# Fitting an antibody to a YdhG-like domain

How do you grip a small, exposed nonpolar patch when it is surrounded by polar backbone and charged side chains? That is the problem at this site on a YdhG-like domain-containing protein from Bacteroidota. An antibody Fv has to cover the patch while offering partners to the polar groups it shields from water.

Target sequence: MSEAAVTAYFAQLDHPLKDAAEQLRDFILSANPLISEQIKWNSPAFYFTGEVKNADPKAYKGDLVVFHLRRKDEVLLIFPNGAQINDPTGLLGGKFTDTRKSISFTSLEQVIANEEALSTVMNLLVEWVEADN

Starting Fv: VH: EVQLVESGGGLVQPGGSLRLSCEASEITLSKNMMNWVRQAPGKGLEWVSIIFQDGNTNYADSVKGRFTISRDNSKNTMYLQMNSLRAEDTAVYYCARLRGTGELDFWGQGTLVTVSS VL: QSVLTQPPSVSAAPGQKVTISCSGSSSLGGRPKISWYQQLPGTAPKLLIYDNNKRASGIPDRFSGSKSGTSATLGITGLQTGDEADYYCGTWRGRSRSVVFGGGTKLTVL

The two are predicted to dock like this:
Amino acid sequence: MSEAAVTAYFAQLDHPLKDAAEQLRDFILSANPLISEQIKWNSPAFYFTGEVKNADPKAYKGDLVVFHLRRKDEVLLIFPNGAQINDPTGLLGGKFTDTRKSISFTSLEQVIANEEALSTVMNLLVEWVEADN
Amino acid sequence: EVQLVESGGGLVQPGGSLRLSCEASEITLSKNMMNWVRQAPGKGLEWVSIIFQDGNTNYADSVKGRFTISRDNSKNTMYLQMNSLRAEDTAVYYCARLRGTGELDFWGQGTLVTVSS
Amino acid sequence: QSVLTQPPSVSAAPGQKVTISCSGSSSLGGRPKISWYQQLPGTAPKLLIYDNNKRASGIPDRFSGSKSGTSATLGITGLQTGDEADYYCGTWRGRSRSVVFGGGTKLTVL
């Protein structure tokens, strides 16, 4: 259902970096079995499938990362709670006044080179969501 | 210590049904990703099905539509309902826990299902 | 479809070292995190190695794991007759939301 919607989204996607975006989809899903996919905010989005405790719905605690594909020269990943983790990879960036962080990918080669760093970021976010005790 | 104990295996005719149980101690099944894995005599391991914390499920193509994984949280017990059984479903069936790092860290001792006329 | 390939058998003498390979296909959709399982005759599988190179609790350090690209290796040093078993690699496949195992390797200690 959600998988089918994301697959349909990519089948219809007309973007110069479609191959990079599809590779990011695979890397994010492979990072942790607790990550699943859906269409949210009219974009591919990845969420924590376990129980989200003490969640303020407006905090988007279970929403791990969302694609932003408006610009033709990048695949932008938005992390609604990226500021809540201590990222040792240096991959998370962006200029935000709230908890968001971002990563901009401009080529498939860049995506492949950063698979391990992205996996680290994804797993830290899952750990953060789980540690709400 | 964590224990997973399978039961419900036995001899059944082709086309028949059987329900396997996996009772857990020292872990809460509803807070874990739980799996069925089977091994036909003399063969390798074959993943069968998963139930996630939120109750979502998935199945191997070879069993989809015939097998149903479920969980009774009040009994801390997972089930595998097997319908329309075939000779190729003959195997030892294990329950096992999947971790976020992608490994099955706890396994039961298995229960044998034999599908034969 | 199997995406993890293992040799069907390996053998070595007591005290020696053996390695068991697990080769992934490009269809895995990423760099898989490989786990290794030991299955002694007549018993359930037991986790040896997870996350490519981390030993499970209680596993002696003569068992080791490594990975390069889509290929993973289980190393066993100081072989004992009690190590005679079947060994499986496995990984989580995010796209199919399933676990995949290699075909298994029978280790004979001669």

Residues are numbered sequentially along each chain, not by an antibody scheme. Every structure and effect on binding here is a prediction model's presumably reasonable guess, and none is measured.

At the start, heavy-chain Met33, heavy-chain Leu98 and light-chain Trp92 gather around target Pro33, with the methionine also covering target Leu34. Light-chain Arg31 and Arg95 form salt bridges with target Glu115 and Asp26, respectively. Each mutant is made from and compared with the baseline, meaning the best design so far.

## The light-chain rim and the central patch

Light-chain Leu28→Ile/Gly30→Arg/Arg93→Asp is predicted to leave binding about the same, so the baseline stays. Arg30 in CDR-L1 reaches target Ile112, but its neighbour Arg31 loses the salt bridge to target Glu115, and these effects may cancel. The other changed positions make no lasting contact before or after.

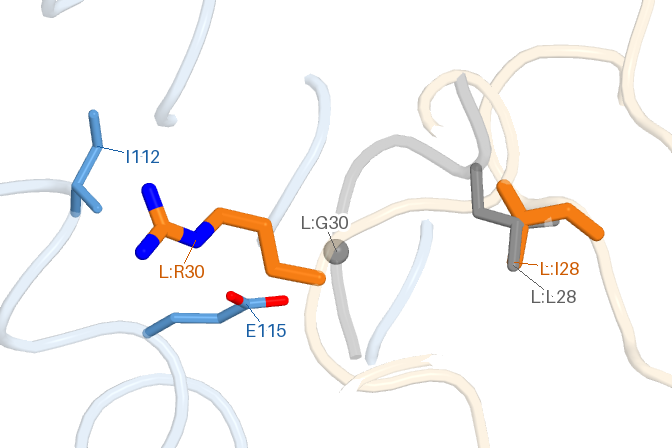
Light-chain Gly30→Arg/Leu28→Ile near target Ile112 and Glu115, with the old binder overlaid on the new pose, old side chains gray, new ones orange and target residues blue. Here and below, any dashes link polar atoms that lie close in one sampled model; some don't hold up in repeat predictions, and the text doesn't count them.

Heavy-chain Met33→Ile/Gln53→Pro with light-chain Gly30→Arg is predicted to strengthen binding and becomes the baseline. Heavy-chain Ile33 still covers target Pro33 and Leu34. In CDR-H2, where glutamine only grazed the surface, Pro53 settles against target Leu34, Thr49 and Gly50, and heavy-chain Asp54 gains a backbone-to-backbone hydrogen bond with that threonine. Light-chain Arg30 again meets target Ile112. The closer CDR-H2 fit is a plausible cause, though it is not isolated.

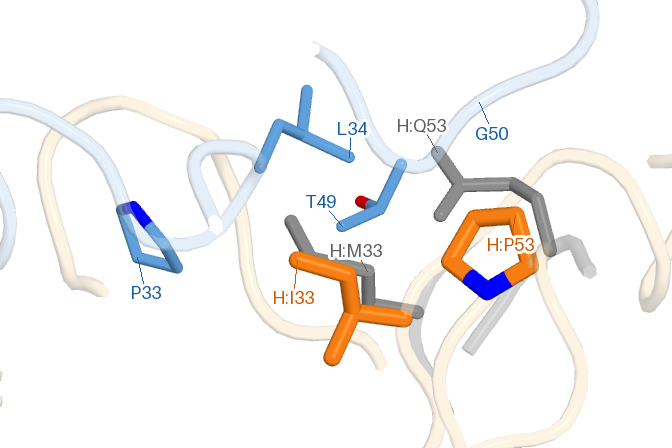
Heavy-chain Met33→Ile/Gln53→Pro with target Pro33, Leu34, Thr49 and Gly50.

Heavy-chain Ile33→Trp/Arg99→Leu is a much poorer predicted binder and is dropped. Tryptophan contacts target Leu34, Phe48 and Gly50 and hydrogen bonds to Thr49, but gives up target Pro33. Heavy-chain position 99 only brushes that proline either way. The large ring may fit the central patch badly despite its added contacts.

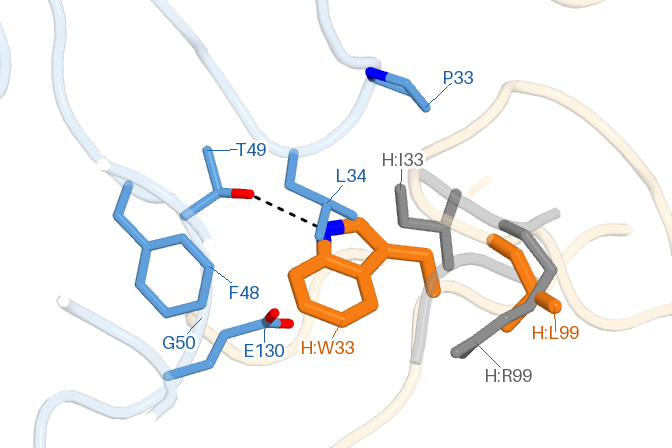
Heavy-chain Ile33→Trp/Arg99→Leu with target Pro33, Leu34, Phe48, Thr49 and Gly50.

For light-chain Arg31→Leu/Lys33→Arg/Arg97→Met, the predicted effect is negative, and the baseline holds. Light-chain Arg33 gains hydrogen bonds to target Ser119 and the backbone of target Ala31. However, the leucine loses a salt bridge, which in this baseline goes to target Glu116, and the methionine loses a hydrogen bond to target Ser36. The losses apparently outweigh the gains.

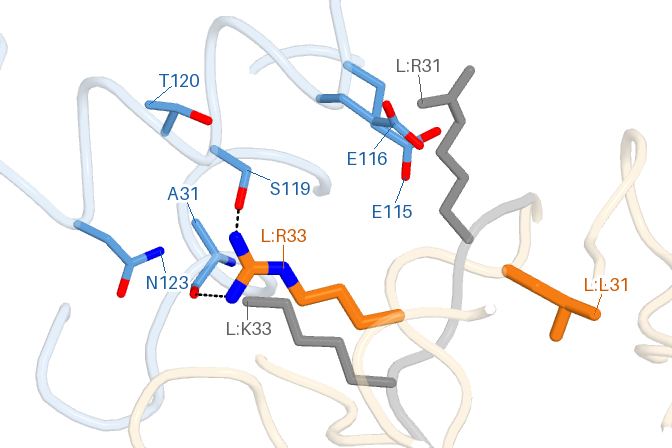
Light-chain Lys33→Arg/Arg31→Leu with target Ala31, Glu115, Glu116 and Ser119.

## The loops around target Asn32 and Pro33

Heavy-chain Lys31→Val/Ile33→Met/Gly100→Phe is predicted to be very harmful and is discarded. No reliable pose emerges, so the new contacts are unknown. Valine cannot keep the lysine's salt bridge to target Glu51, and phenylalanine may not fit where the CDR-H3 glycine skims target Asn32 and Pro33.

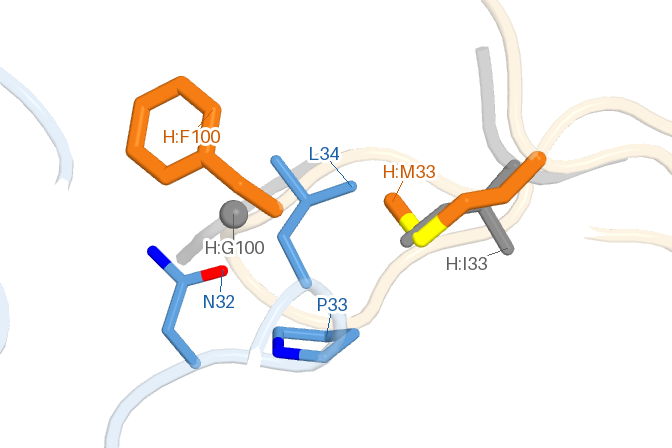
Heavy-chain Ile33→Met/Gly100→Phe with target Asn32, Pro33 and Leu34.

Heavy-chain Gly100→Ala with light-chain Gly94→Glu/Arg97→Pro is predicted to weaken binding greatly and is not kept. The alanine touches the target as lightly as glycine did. In CDR-L3, Glu94 rests on target Leu29 and Ser30 but brings negative charge near target Asp26, while Pro97 loses the hydrogen bond to target Ser36. Charge repulsion and reduced backbone freedom could both contribute.

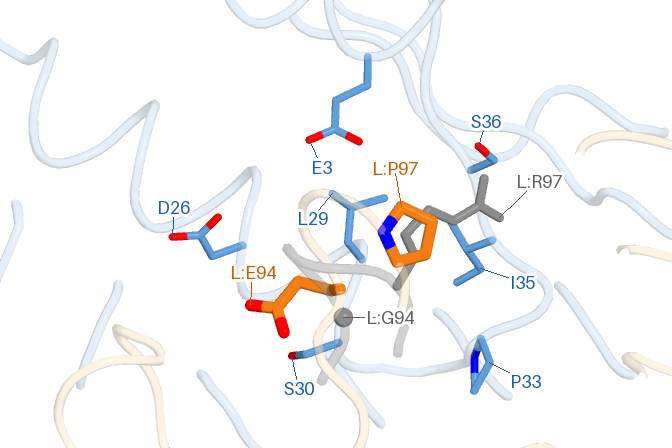
Light-chain Gly94→Glu/Arg97→Pro with target Glu3, Asp26, Leu29, Ser30 and Ser36.

Heavy-chain Ile33→Pro/Asn56→Ser is a better predicted binder, and both changes carry forward. The proline covers target Pro33 and Leu34 as isoleucine did, and the serine gives up a faint touch on target Tyr47. The gains lie elsewhere: heavy-chain Arg99 pairs with target Glu130, light-chain Lys33 hydrogen bonds to target Ser119, and light-chain Trp92 to the backbone of target Leu29. Heavy-chain Lys31 also escapes the like charge of target Lys53. Perhaps the more compact side chains let the whole Fv seat better.

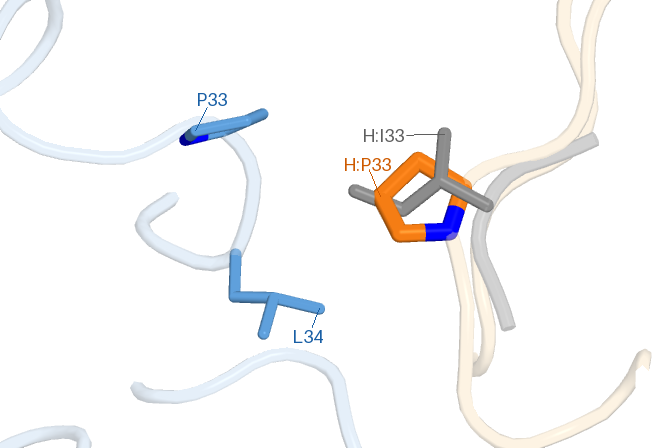
Heavy-chain Ile33→Pro with target Pro33 and Leu34.

Heavy-chain Pro53→Asn/Gly102→Phe with light-chain Gly94→Tyr has a strongly negative predicted effect and is set aside. The new aromatic rings lie along target Leu29 through Pro33, which the glycines hardly reached. Meanwhile, the asparagine retains only target Leu34, and heavy-chain Pro33 leaves target Pro33. The heavy-chain Arg99 salt bridge disappears, as does the hydrogen bond from the heavy-chain Gly100 backbone to target Asn32. Added bulk may be prying the centre apart.

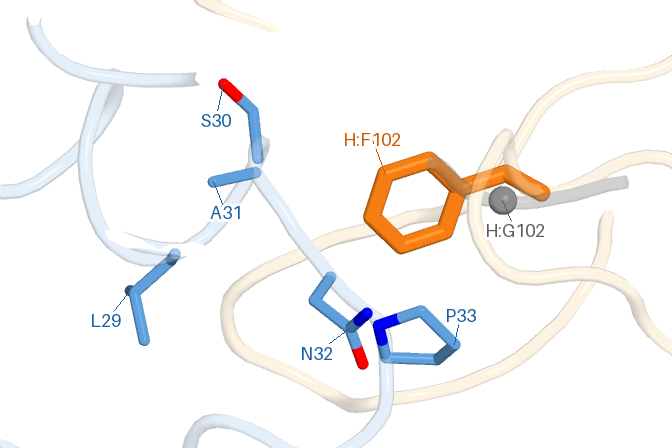
Heavy-chain Gly102→Phe with target Leu29 through Pro33.

## CDR-H1 and the light-chain contacts with the helices

Heavy-chain Pro33→Ile with light-chain Arg30→Asp is predicted to be harmful, so the baseline stands. Isoleucine covers the same patch, but heavy-chain Arg99 loses target Glu130 and heavy-chain Lys31 again approaches target Lys53, reversing gains that arrived with the proline. The aspartate also loses arginine's hydrogen bond to target Gln23 and its contact with target Ile112. Either change could be responsible.

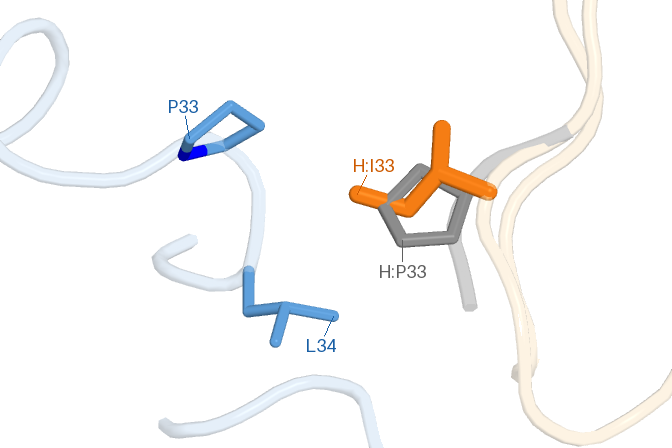
Heavy-chain Pro33→Ile with target Pro33 and Leu34.

Light-chain Arg30→Val/Lys33→Met is predicted to be harmless but no improvement, and is not adopted. Valine lets go of target Gln23 and Ile112, while methionine trades the hydrogen bond to target Ser119 for packing against that serine and target Glu116. Light-chain Lys67 gains a salt bridge to the same glutamate, although heavy-chain Asp54 loses target Thr49. This rim seems able to exchange one set of contacts for another.

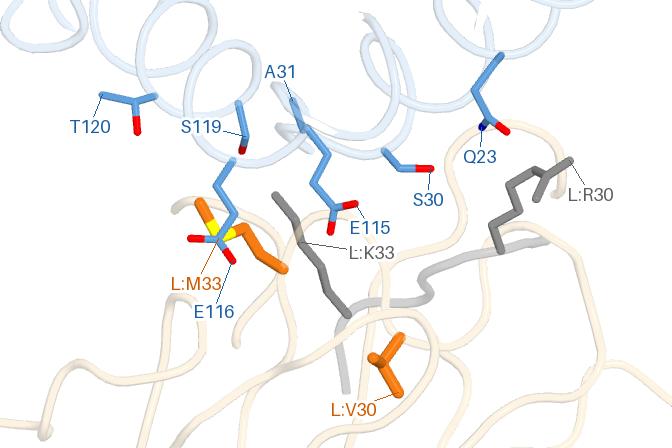
Light-chain Lys33→Met/Arg30→Val with target Gln23, Glu115, Glu116 and Ser119.

Heavy-chain Lys31→Asn/Pro33→Leu with light-chain Gly94→Ile is a far poorer predicted binder and is dropped. The complex cannot be placed with confidence, so there are no new contacts to explain it. In the baseline, the lysine and glycine only graze the target while the proline sits on the central patch. Crowding by leucine or isoleucine is one possibility.

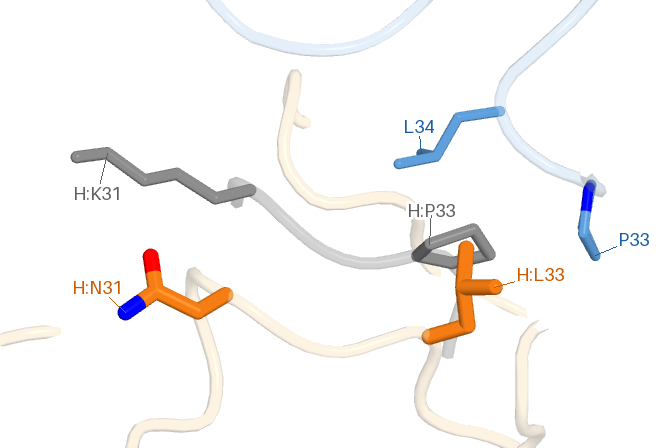
Heavy-chain Pro33→Leu/Lys31→Asn with target Pro33 and Leu34.

Heavy-chain Pro33→Lys/Phe52→Met with light-chain Arg95→Phe is predicted to weaken binding sharply and is also discarded. Again the pose is uncertain. Lysine would bring a charge onto nonpolar target Pro33 and Leu34, and the new phenylalanine cannot keep arginine's salt bridge to target Asp26. Heavy-chain Phe52 has little direct contact to lose, though it might support its loop.

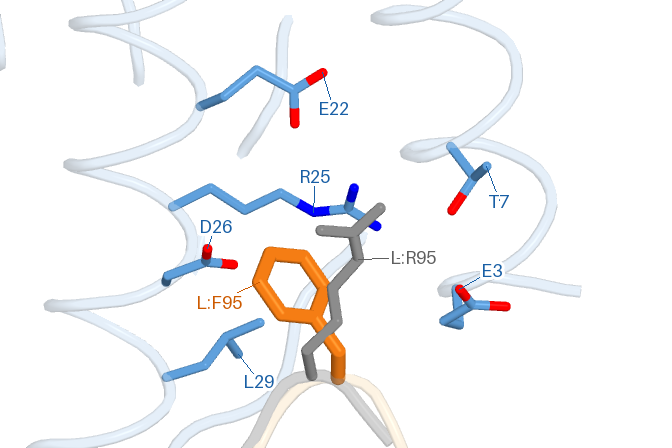
Light-chain Arg95→Phe, overlaid on the earlier design's pose, with target Arg25, Asp26 and Leu29.

## CDR-H2 and the target's Thr49 loop

The predicted effect of heavy-chain Pro33→Ile/Pro53→Thr/Arg99→Asn is strongly negative, leaving the baseline in place. Isoleucine keeps the central contacts. Threonine replaces proline's packing on target Leu34, Thr49 and Gly50 with a hydrogen bond to the Thr49 backbone, while heavy-chain Asp54 loses its own backbone bond there. Asparagine forfeits the salt bridge to target Glu130. The new hydrogen bond probably cannot repay these losses.

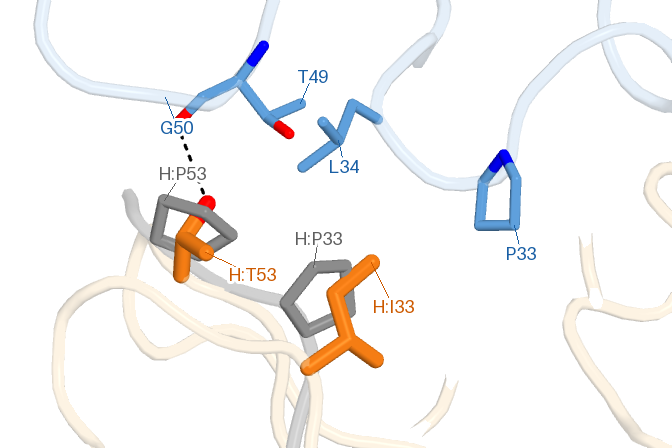
Heavy-chain Pro53→Thr/Pro33→Ile with target Pro33, Leu34, Thr49 and Gly50.

Heavy-chain Pro53→Asp with light-chain Arg30→Asn/Arg31→Val has a roughly neutral predicted effect and is not carried forward. The aspartate stays against target Leu34 and Thr49 and hydrogen bonds to Thr49 and the Gly50 backbone, which may offset the lost backbone bond from heavy-chain Asp54. In the light chain, Asn30 moves onto target Phe27, and Val31 gives up the salt bridge to target Glu115. A polar residue thus seems acceptable at heavy-chain position 53 if it preserves enough packing.

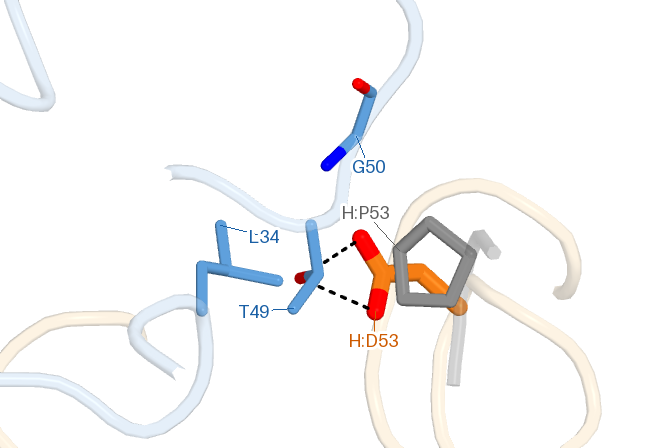
Heavy-chain Pro53→Asp with target Leu34, Thr49 and Gly50.

## Target Glu115, target Asp26 and the base of CDR-H3

Heavy-chain Leu104→Phe with light-chain Arg31→Ala/Lys33→Arg is predicted to be helpful and becomes the baseline. Light-chain Arg33 keeps the hydrogen bond to target Ser119 and takes over the salt bridge to target Glu115, as its broad guanidinium group allows. Light-chain Ala31 still touches that glutamate, and light-chain Arg30 gains packing on target Gln23 and Phe27. Heavy-chain position 104 has no lasting target contact either way, so any contribution is presumably indirect. The same Lys33→Arg change appeared earlier in a poorer predicted binder, without this salt bridge, so its value may depend on its neighbours.

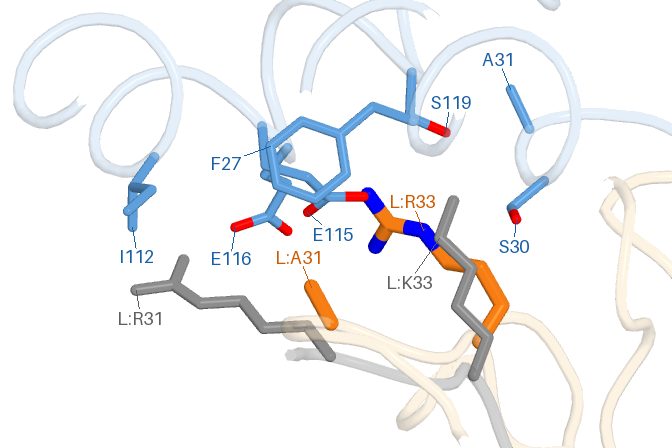
Light-chain Lys33→Arg/Arg31→Ala with target Phe27, Ile112, Glu115 and Ser119.

Heavy-chain Leu98→Ser with light-chain Arg33→Gly/Arg95→Pro is predicted to weaken binding and is not kept. Serine scarcely reaches target Pro33, which leucine covered. Glycine abandons target Glu115 and Ser119, and the new proline touches target Asp26 without pairing with its charge. Extra packing by heavy-chain Phe52 and light-chain Pro32 apparently falls short of compensating.

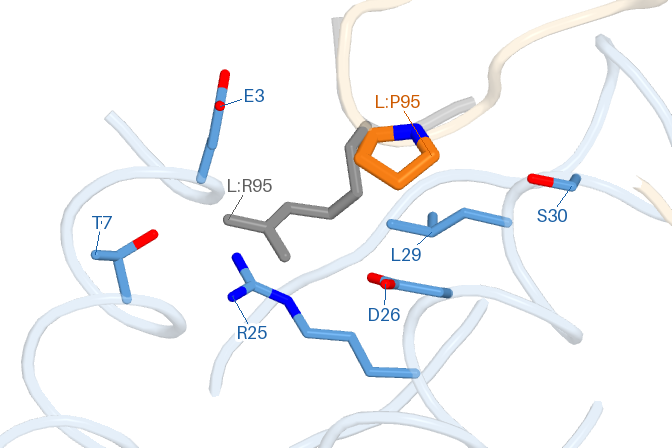
Light-chain Arg95→Pro with target Arg25, Asp26, Leu29 and Ser30.

Heavy-chain Pro33→Met/Leu98→Asn with light-chain Arg95→Ile is a much poorer predicted binder, and the baseline stays. Methionine covers target Pro33 and Leu34, where this baseline's proline rests only on Leu34, but asparagine largely withdraws from target Pro33. Isoleucine loses the salt bridge to target Asp26, although light-chain Arg93 picks it up. Heavy-chain Arg99 also loses target Glu130, and heavy-chain Pro53 loses target Gly50, suggesting a disturbed fit at the centre.

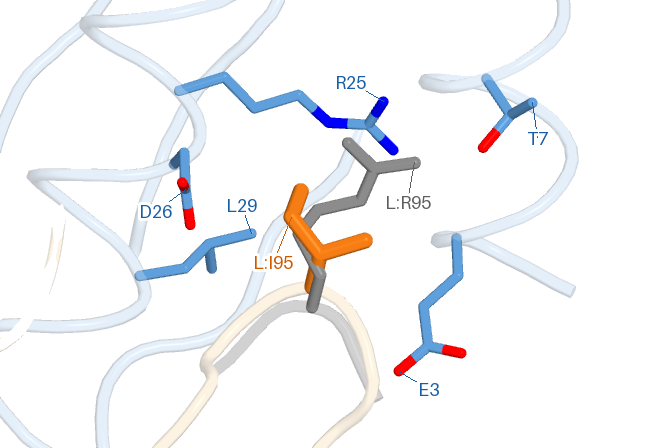
Light-chain Arg95→Ile with target Arg25, Asp26 and Leu29.

## The whole interface

The best design carries heavy-chain Met33→Pro/Gln53→Pro/Asn56→Ser/Leu104→Phe and light-chain Gly30→Arg/Arg31→Ala/Lys33→Arg. It is a far better predicted binder than the start, with a confidently modelled interface.

Final Fv: VH: EVQLVESGGGLVQPGGSLRLSCEASEITLSKNPMNWVRQAPGKGLEWVSIIFPDGSTNYADSVKGRFTISRDNSKNTMYLQMNSLRAEDTAVYYCARLRGTGEFDFWGQGTLVTVSS VL: QSVLTQPPSVSAAPGQKVTISCSGSSSLGRAPRISWYQQLPGTAPKLLIYDNNKRASGIPDRFSGSKSGTSATLGITGLQTGDEADYYCGTWRGRSRSVVFGGGTKLTVL

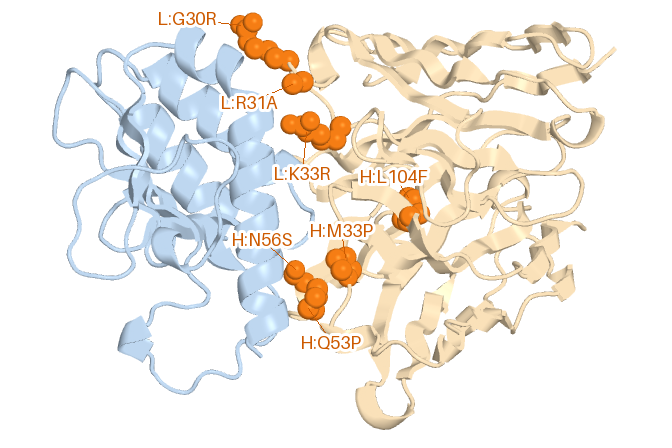
The final complex, with the target pale blue, the binder pale orange and side chains that differ from the start as orange spheres.

Because the changes came in groups, preferences at single positions remain inferences. The predictions favor a compact nonpolar cover for target Pro33 and Leu34, built from heavy-chain Pro33, Pro53 and Leu98 and light-chain Trp92. Aspartate appears to be a workable alternative at heavy-chain position 53.

Around that centre, they favor arginines facing the target's acids: heavy-chain Arg99 for Glu130, light-chain Arg33 for Glu115 and light-chain Arg95 for Asp26. Light-chain positions 30 and 31 are more forgiving, with arginine and alanine in the best combination.

They also favor keeping glycine at heavy-chain position 100, whose backbone bonds to target Asn32, at heavy-chain position 102 and at light-chain position 94. On these predictions, avoid bulk at those glycines, large or charged residues at heavy-chain position 33, small polar replacements for heavy-chain Leu98, and negative charge beside target Asp26.